The starting design is an 89-residue helical minibinder that rests mainly its second and third helices against its target, a bacterial CREG-like beta-barrel domain-containing protein. Every structure and outcome here is a computer prediction, and none has been checked by experiment.

The target's sequence: MTSFDEALRALLRSERQGLLSTISLRHPGYPFGSVVPYALFETGEPVLYLSRLAVHTQNLISDPRSSLLVSDSASPEVQPARATLIGTCRSLAGGMQEAARSAFASRHPQSEALALPGFSAFRLQVKEVRWVGGFAAAAWLRGDAVRGS

The starting binder's sequence: SEELTDEEAEEELRRLLEEIRENYGDIDEDPEEDGYSEEQEEEFMGYVREMMNKGLNAAVRYARAMIKYNADDPELMRLFGRVLKKVLQ

Predicted complex (target, then binder):
């Protein structure tokens, strides 16, 4: 028997990108969607490596409230298993940037481990998760469900 | 990893610039049309020059990362193309 927490963590480990929703700076109060690659900290929290000039990054700097939708990209179903991670996404403190870049580079080998000018690592601090696992398998999970213990 | 000669790297940067033109249209428009200030363009110019100073292979890797990870941000991609064009002149 697999708990929803275990299914969530398995999905996050198996996928490498998701749909980031941010609050639009250009159209205040409106959602803005973009596709972003992500990696995972050892804690299980998503890490993004973002150009500071990208629209979604300017949105996050203005308002860190966000969500990341991750879905099973291998599923042929119109309604695949998926998770919406709701939280705040903020630039990491300078001392954590190199570790986050290394985590990102290990998930995305062609993205270079070196610091790229104008890029910085952001962490999604997950407040709550909406899990949808398929037919009749849905729940609201605590934000700490992304963590492995 | 496949290191390119300087000649190959410059040719690759020009190919990537043409890829941007082909996929995102006119890069010669004023950045303010895409919502970027002159200060932001100057900032981006600095990033690209920093990578060029590390070597043309570093600049190629930077350009590939920009294209790979910002493909759904056409305003940013046009700004990058404009900056890359200026640096390659």
């Amino acid at each position: 028997m697999t708990s929803f927490d275990e299914a969530l963590r398995a999905l996050l480990r198996s996928e490498r990108q998701g749909l980031l929703s941010t609050i639009s700076l250009r159209h205040p109060g409106y959602p803005f969607g973009s596709v972003v690659p992500y990696a995972l900290f050892e804690t299980g929290e998503p890490v993004l490596y973002l150009s500071r000039l990208a629209v979604h990054t300017q949105n996050l700097i203005s308002d860190p409230r966000s969500s990341l939708l991750v879905s099973d990209s291998a599923s042929p179903e119109v309604q695949p298993a998926r998770a919406t991670l709701i939280g705040t996404c903020r630039s990491l403190a300078g001392g954590m940037q190199e570790a986050a870049r290394s985590a990102f580079a290990s998930r995305h080998p062609q993205s270079e481990a070196l610091a790229l000018p104008g890029f910085s690592a952001f962490r999604l601090q997950v407040k709550e998760v909406r899990w949808v696992g398929g037919f009749a398998a849905a729940a609201w999970l605590r934000g700490d469900a992304v963590r492995g213990s | 990893s496949e290191e390119l000669t300087d000649e190959e790297a410059e040719e690759e940067l020009r190919r990537l610039l043409e890829e941007i033109r082909e996929n995102y249209g006119d890069i010669d428009e004023d950045p303010e049309e895409d919502g970027y200030s002159e200060e932001q363009e100057e900032e981006f110019m600095g990033y690209v020059r920093e990578m060029m100073n590390k070597g043309l292979n570093a600049a190629v890797r930077y350009a590939r990362a920009m294209i790979k990870y910002n493909a759904d941000d056409p305003e940013l991609m046009r700004l990058f193309g404009r900056v890359l064009k200026k640096v390659l002149q």

The binder's second helix spans two target loops, one carrying Arg52 and Leu53, the other Pro117 and Gly118. Its third helix lies over the target's Leu116, Pro117 and Phe119 and reaches Pro37 and Ser111. The following binder loop hydrogen-bonds to the target's backbone, and the fourth helix meets the target's Leu53 and Ala54.

Each candidate mutates the template, meaning the best design so far, and is compared with it.

## Candidate 1: F44H

The binder's Phe44, in the second helix, leans on the target's Leu53. Is predicted binding weaker or stronger with F44H?

Weaker, so the template stays. His44 still touches the leucine, but a polar ring is probably a poorer partner for a hydrocarbon side chain.

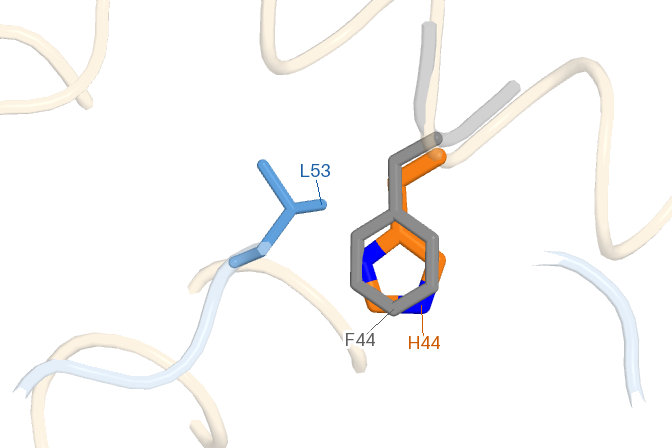
F44H beside the target's Leu53, with the old side chain in gray, the new one in orange and the target in blue. In every panel, a dashed line is a polar contact in that particular model; some don't hold up in repeat predictions, and the text doesn't count them.

## Candidate 2: Y69L

In the binder's third helix, Tyr69 rests against the target's Pro37 and Ser111. Is the binder expected to attach better after Y69L?

Yes, and this becomes the template. Leu69 meets the target's Phe104 and Phe119, while the binder's Asp73 loses some contact with the target's Val55. A compact nonpolar side chain seems to suit these two rings better than the longer, hydroxyl-tipped tyrosine.

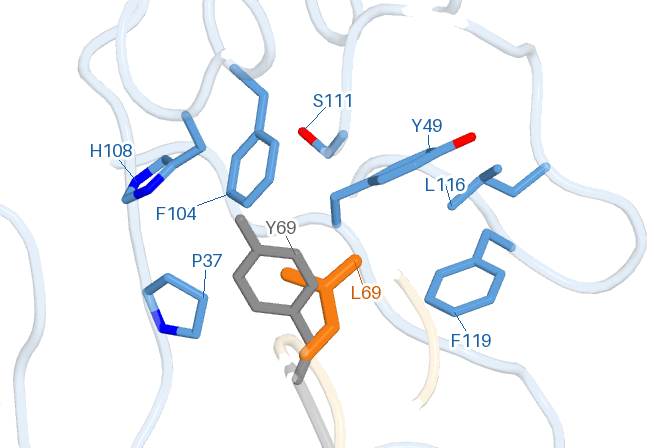
Y69L among the target's Pro37, Phe104, Ser111 and Phe119.

## Candidate 3: K68Y

Next door, the binder's Lys68 only grazes the target's His108 and Gln110. Is modelled binding diminished in the K68Y variant?

No, it is enhanced, and K68Y joins the template. Tyr68 lies against both residues and hydrogen-bonds to the histidine, while the binder's Ala65 gains contact with the target's Leu116. Tyrosine probably suits this polar patch by offering a broad, rigid surface along with a hydroxyl.

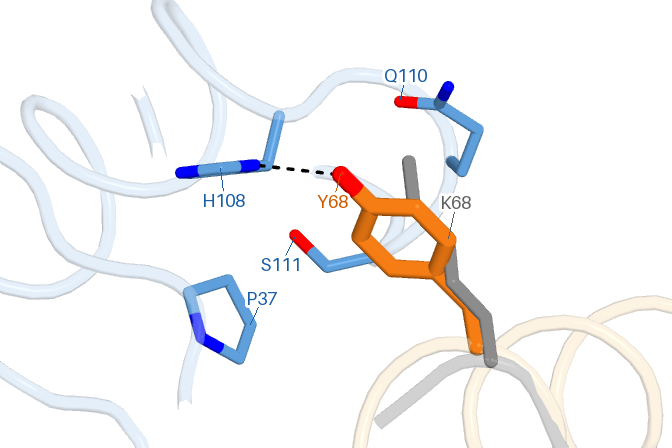
K68Y with the target's Pro37, His108, Gln110 and Ser111.

## Candidate 4: D73M and L76F

The binder's loop residue Asp73 hydrogen-bonds to the backbone of the target's Val55, and its fourth-helix Leu76 touches the target's Leu53 and Ala54. Is it true that a variant with D73M and L76F is predicted to bind about as well as the template?

No, it is predicted to bind worse, and neither mutation is kept. Met73 trades the hydrogen bond for contact with the target's Phe32, Ala54, Val55 and His56, and Phe76 adds the target's Ser51. Meanwhile, the binder's Glu43 and Ala65 lose their packing against the target's Arg52 and Leu116, respectively. The added bulk may disturb the fit, though either mutation could be responsible.

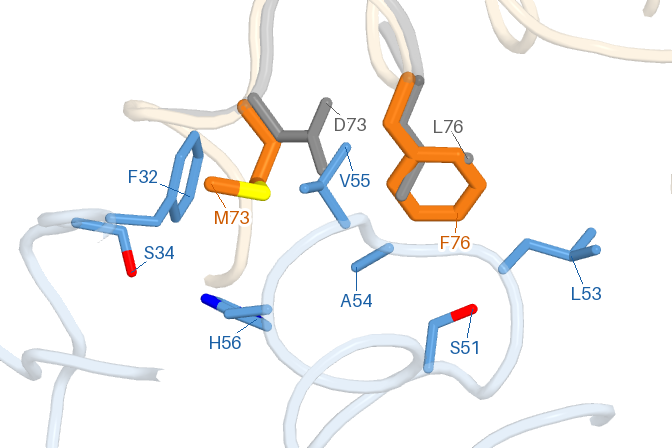
D73M and L76F near the target's Phe32, Ser51, Leu53, Ala54, Val55 and His56.

## Candidate 5: D72P

In the same binder loop, Asp72 touches the target's Val35 and hydrogen-bonds to its backbone. What is D72P likely to do to binding?

Diminish it, according to the prediction, so the aspartate stays. Pro72 still touches the valine but makes no hydrogen bond. That loss is a plausible cause, and proline may also constrain the loop awkwardly.

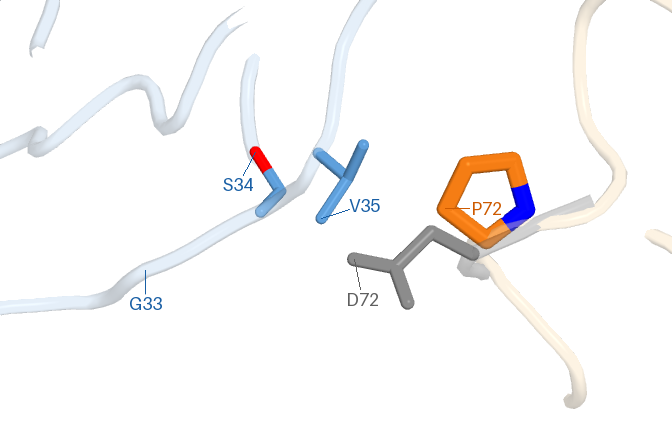
D72P alongside the target's Gly33, Ser34 and Val35.

## Candidate 6: Q40Y

Back in the second helix, the binder's Gln40 sits against the target's Leu53. Does Q40Y make computed binding weaker or stronger?

Weaker, and the mutation is dropped. Tyr40 keeps the contact, but the binder's Tyr36 stops resting on that leucine. The new ring may be crowding its neighbor.

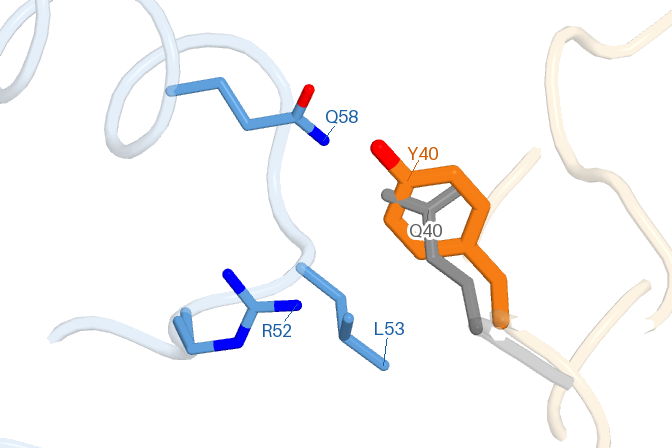
Q40Y with the target's Arg52, Leu53 and Gln58.

## Candidate 7: E43Q and L69K

The binder's Glu43, in the second helix, forms a salt bridge with the target's Arg52, while its Leu69 nestles against the target's Phe104, Ser111 and Phe119. Does the modelled binder attach better after E43Q and L69K?

No, it is predicted to attach far less well, and the template stands. Gln43 loses the salt bridge and merely brushes the target's Leu53. Lys69 hydrogen-bonds to the target's Ser111 but lies among its Tyr49, Phe104 and Phe119. Breaking a charge pair and burying a charge could both be costly, and this candidate cannot separate them.

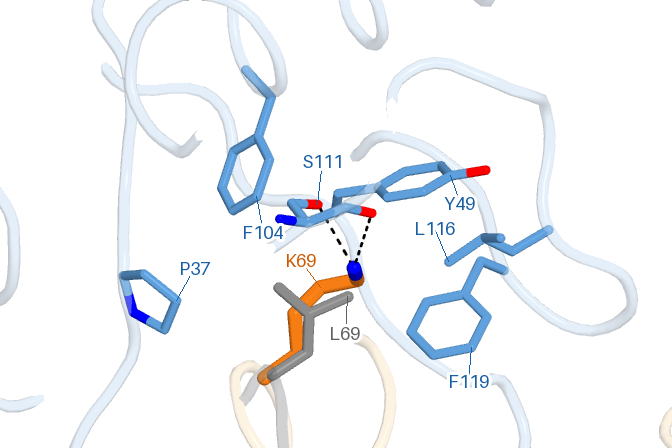
L69K among the target's Tyr49, Phe104, Ser111 and Phe119.

## Candidate 8: F44L and E50I

Along the binder's second helix, Phe44 touches the target's Leu53 and Glu50 touches the target's Pro117. Is predicted binding diminished with F44L and E50I?

No, it is enhanced, and both enter the template. Each new side chain keeps its predecessor's partner. The binder's Glu43 gains contact with the target's Leu53, while its Ala65 parts from the target's Leu116. Aliphatic side chains plausibly match the target's nonpolar leucine and proline well, but the credit belongs to the pair.

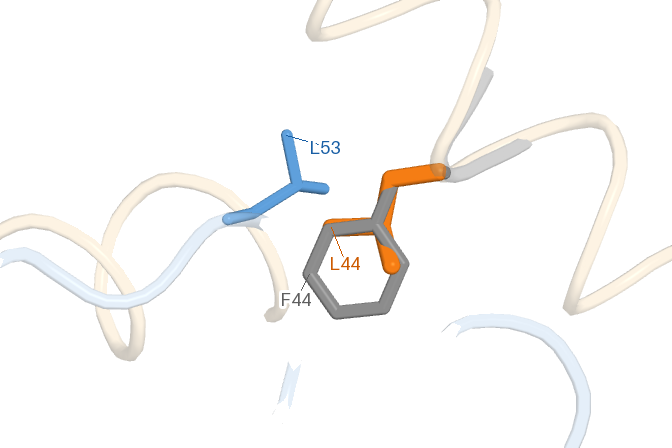
F44L beside the target's Leu53.

## Candidate 9: L44H

The binder now presents Leu44 to the target's Leu53. True or false: the L44H variant and the template are expected to bind about equally?

False. The variant is expected to bind worse, so leucine stays. His44 keeps the contact, and elsewhere the binder's Ala65 regains the target's Leu116 while its Tyr62 loses the target's Phe119. Histidine has now fallen short of both phenylalanine and leucine, suggesting a preference for nonpolar side chains here.

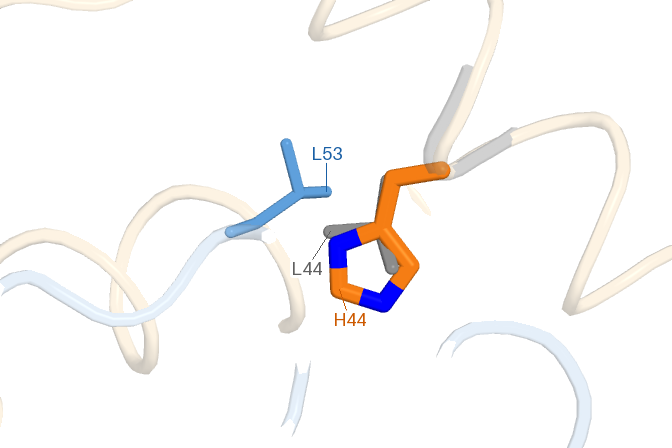
L44H beside the target's Leu53.

## Candidate 10: R64N

Arg64, in the binder's third helix, has no lasting contact with the target. What is R64N expected to do to binding?

Likely nothing, and the template is unchanged. Asn64 does not engage the target either, which probably explains the similar result.

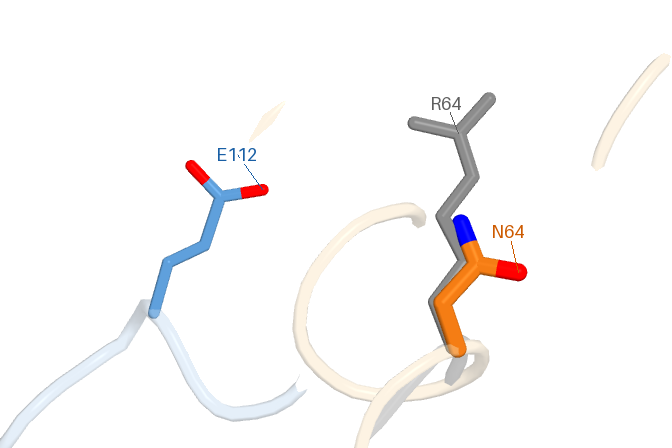
R64N with the target's Glu112.

## Candidate 11: Y47K

The binder's Tyr47, in the second helix, covers the target's Pro117 and Gly118. Is modelled binding weaker or stronger with Y47K?

Weaker, so tyrosine is retained. Lys47 reaches the same two residues, but the binder's Glu43 and Ile50 lose touch with the target's Leu53 and Pro117, respectively. A long, positively charged side chain may unsettle how this helix sits.

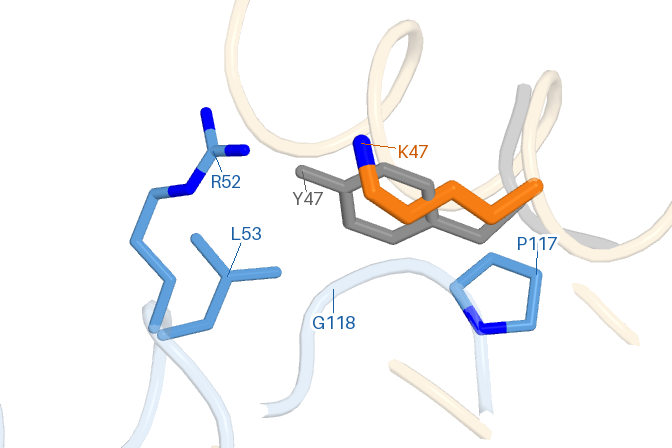
Y47K with the target's Arg52, Leu53, Pro117 and Gly118.

## Candidate 12: Y47N

The binder's Tyr47 is therefore still lying over the target's Pro117 and Gly118. Is the binder predicted to attach better after Y47N?

No, about as before, and the template stays. Asn47 touches only the proline, and the binder's Glu43 again loses the target's Leu53. The ring seems dispensable, so lysine's trouble more likely comes from its own charge or shape.

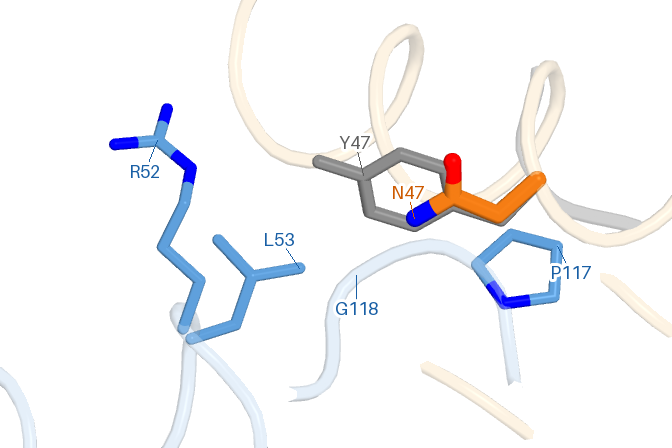
Y47N with the target's Arg52, Leu53, Pro117 and Gly118.

## Candidate 13: Y36M

From a binder loop, Tyr36 rests on the target's Leu53 and hydrogen-bonds to its backbone. Is computed binding diminished in the Y36M variant?

No, it is about the same, and the mutation is not adopted. Met36 loses the hydrogen bond and hardly reaches the leucine. The contacts do not explain why this costs so little.

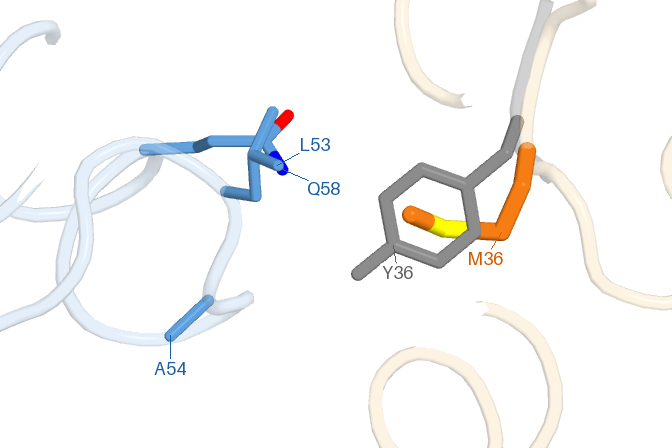
Y36M near the target's Leu53, Ala54 and Gln58.

## Candidate 14: D73L

The binder's Asp73 holds its hydrogen bond to the backbone of the target's Val55. Is it true that the D73L variant and the template bind about equally in the prediction?

It is, so the template stands. Leu73 gives up the bond and settles against the target's Phe32, Ala54 and His56, perhaps an even trade. This casts suspicion on L76F in the earlier pairing with D73M, although methionine need not behave like leucine.

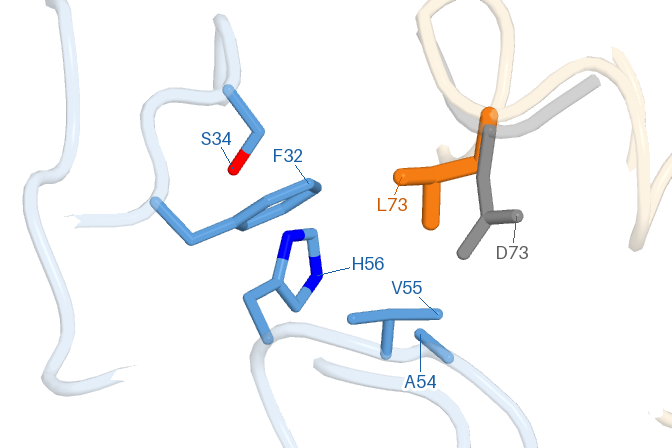
D73L among the target's Phe32, Ala54, Val55 and His56.

## Candidate 15: R61K

In the third helix, the binder's Arg61 lies against the target's Glu112. What is R61K likely to do to predicted binding?

Essentially nothing, and arginine stays. Lys61 keeps the contact, and the binder's Ala65 picks up the target's Leu116. Either long, positive side chain appears to serve beside the glutamate.

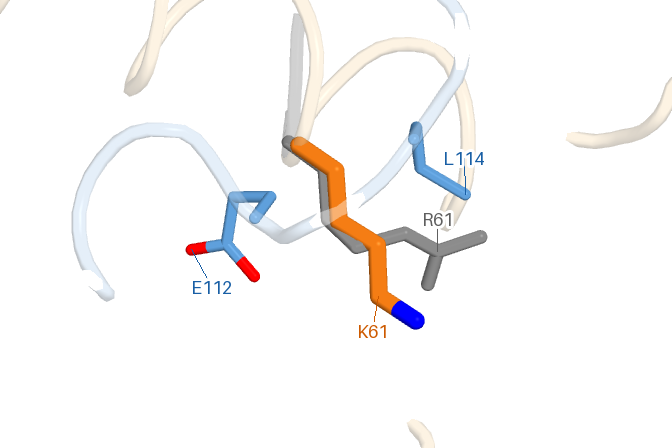
R61K with the target's Glu112 and Leu114.

## Candidate 16: Y62R and N70D

The binder's third-helix Tyr62 touches the target's Leu116, Pro117 and Phe119 and hydrogen-bonds to the proline's backbone. Its loop residue Asn70 skims the target's Ser51, Ala54 and Phe119. Is binding expected to be weaker or stronger with Y62R and N70D?

Neither, and the pair is set aside. Arg62 loses the hydrogen bond and lies along the target's Leu114 and Leu116, while Asp70 meets the target's Phe119. The new contacts may offset the lost ones, but each mutation's own effect is unknown.

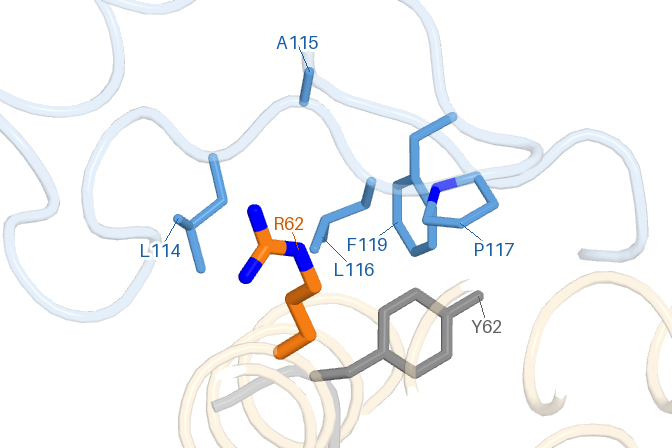
Y62R with the target's Leu114, Leu116, Pro117 and Phe119.

## Candidate 17: A65I

The binder's small Ala65, in the third helix, touches the target's Ser111. Does the modelled binder attach better after A65I?

No, about as before, so alanine remains. Ile65 reaches both Ser111 and Leu116 on the target, but the binder's Leu69 loses contact with that serine. The gain and loss may cancel.

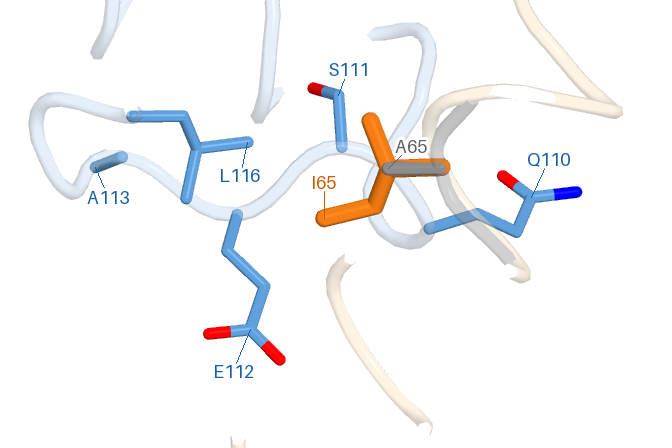
A65I near the target's Gln110, Ser111, Glu112 and Leu116.

## What this target wants

The best design is candidate 8, which carries F44L, E50I, K68Y and Y69L and is predicted to bind far better than the starting design.

Its sequence: SEELTDEEAEEELRRLLEEIRENYGDIDEDPEEDGYSEEQEEELMGYVRIMMNKGLNAAVRYARAMIYLNADDPELMRLFGRVLKKVLQ

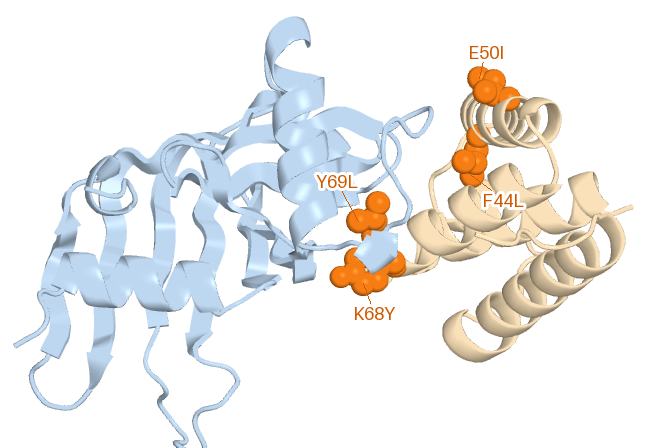
The final complex, with the target in pale blue, the binder in pale orange and the side chains that differ from the start as orange spheres.

On the binder's third helix, the predictions favor a compact nonpolar residue such as leucine at position 69, facing the target's Tyr49, Phe104 and Phe119. Beside it, they favor tyrosine at 68, which covers the target's His108 and Gln110 and hydrogen-bonds to the histidine. On the second helix they favor Leu44 and Ile50, tested as a pair, against the target's Leu53 and Pro117.

Among polar contacts, the predictions support keeping the binder's Asp72 bonded to the backbone of the target's Val35. The binder's Glu43, paired with the target's Arg52, also looks worth keeping, as does the binder's nonpolar Leu76, though the evidence for both comes only from double mutations. Binder positions 36, 47, 61, 64, 65 and 73 each tolerate at least one substitution, as do 62 and 70 together.

The predictions disfavor histidine at binder position 44, tyrosine at 40, lysine at 47 and proline at 72. They also disfavor enlarging 73 and 76 together and, most of all, putting lysine into the aromatic pocket at 69 while removing the salt bridge at 43.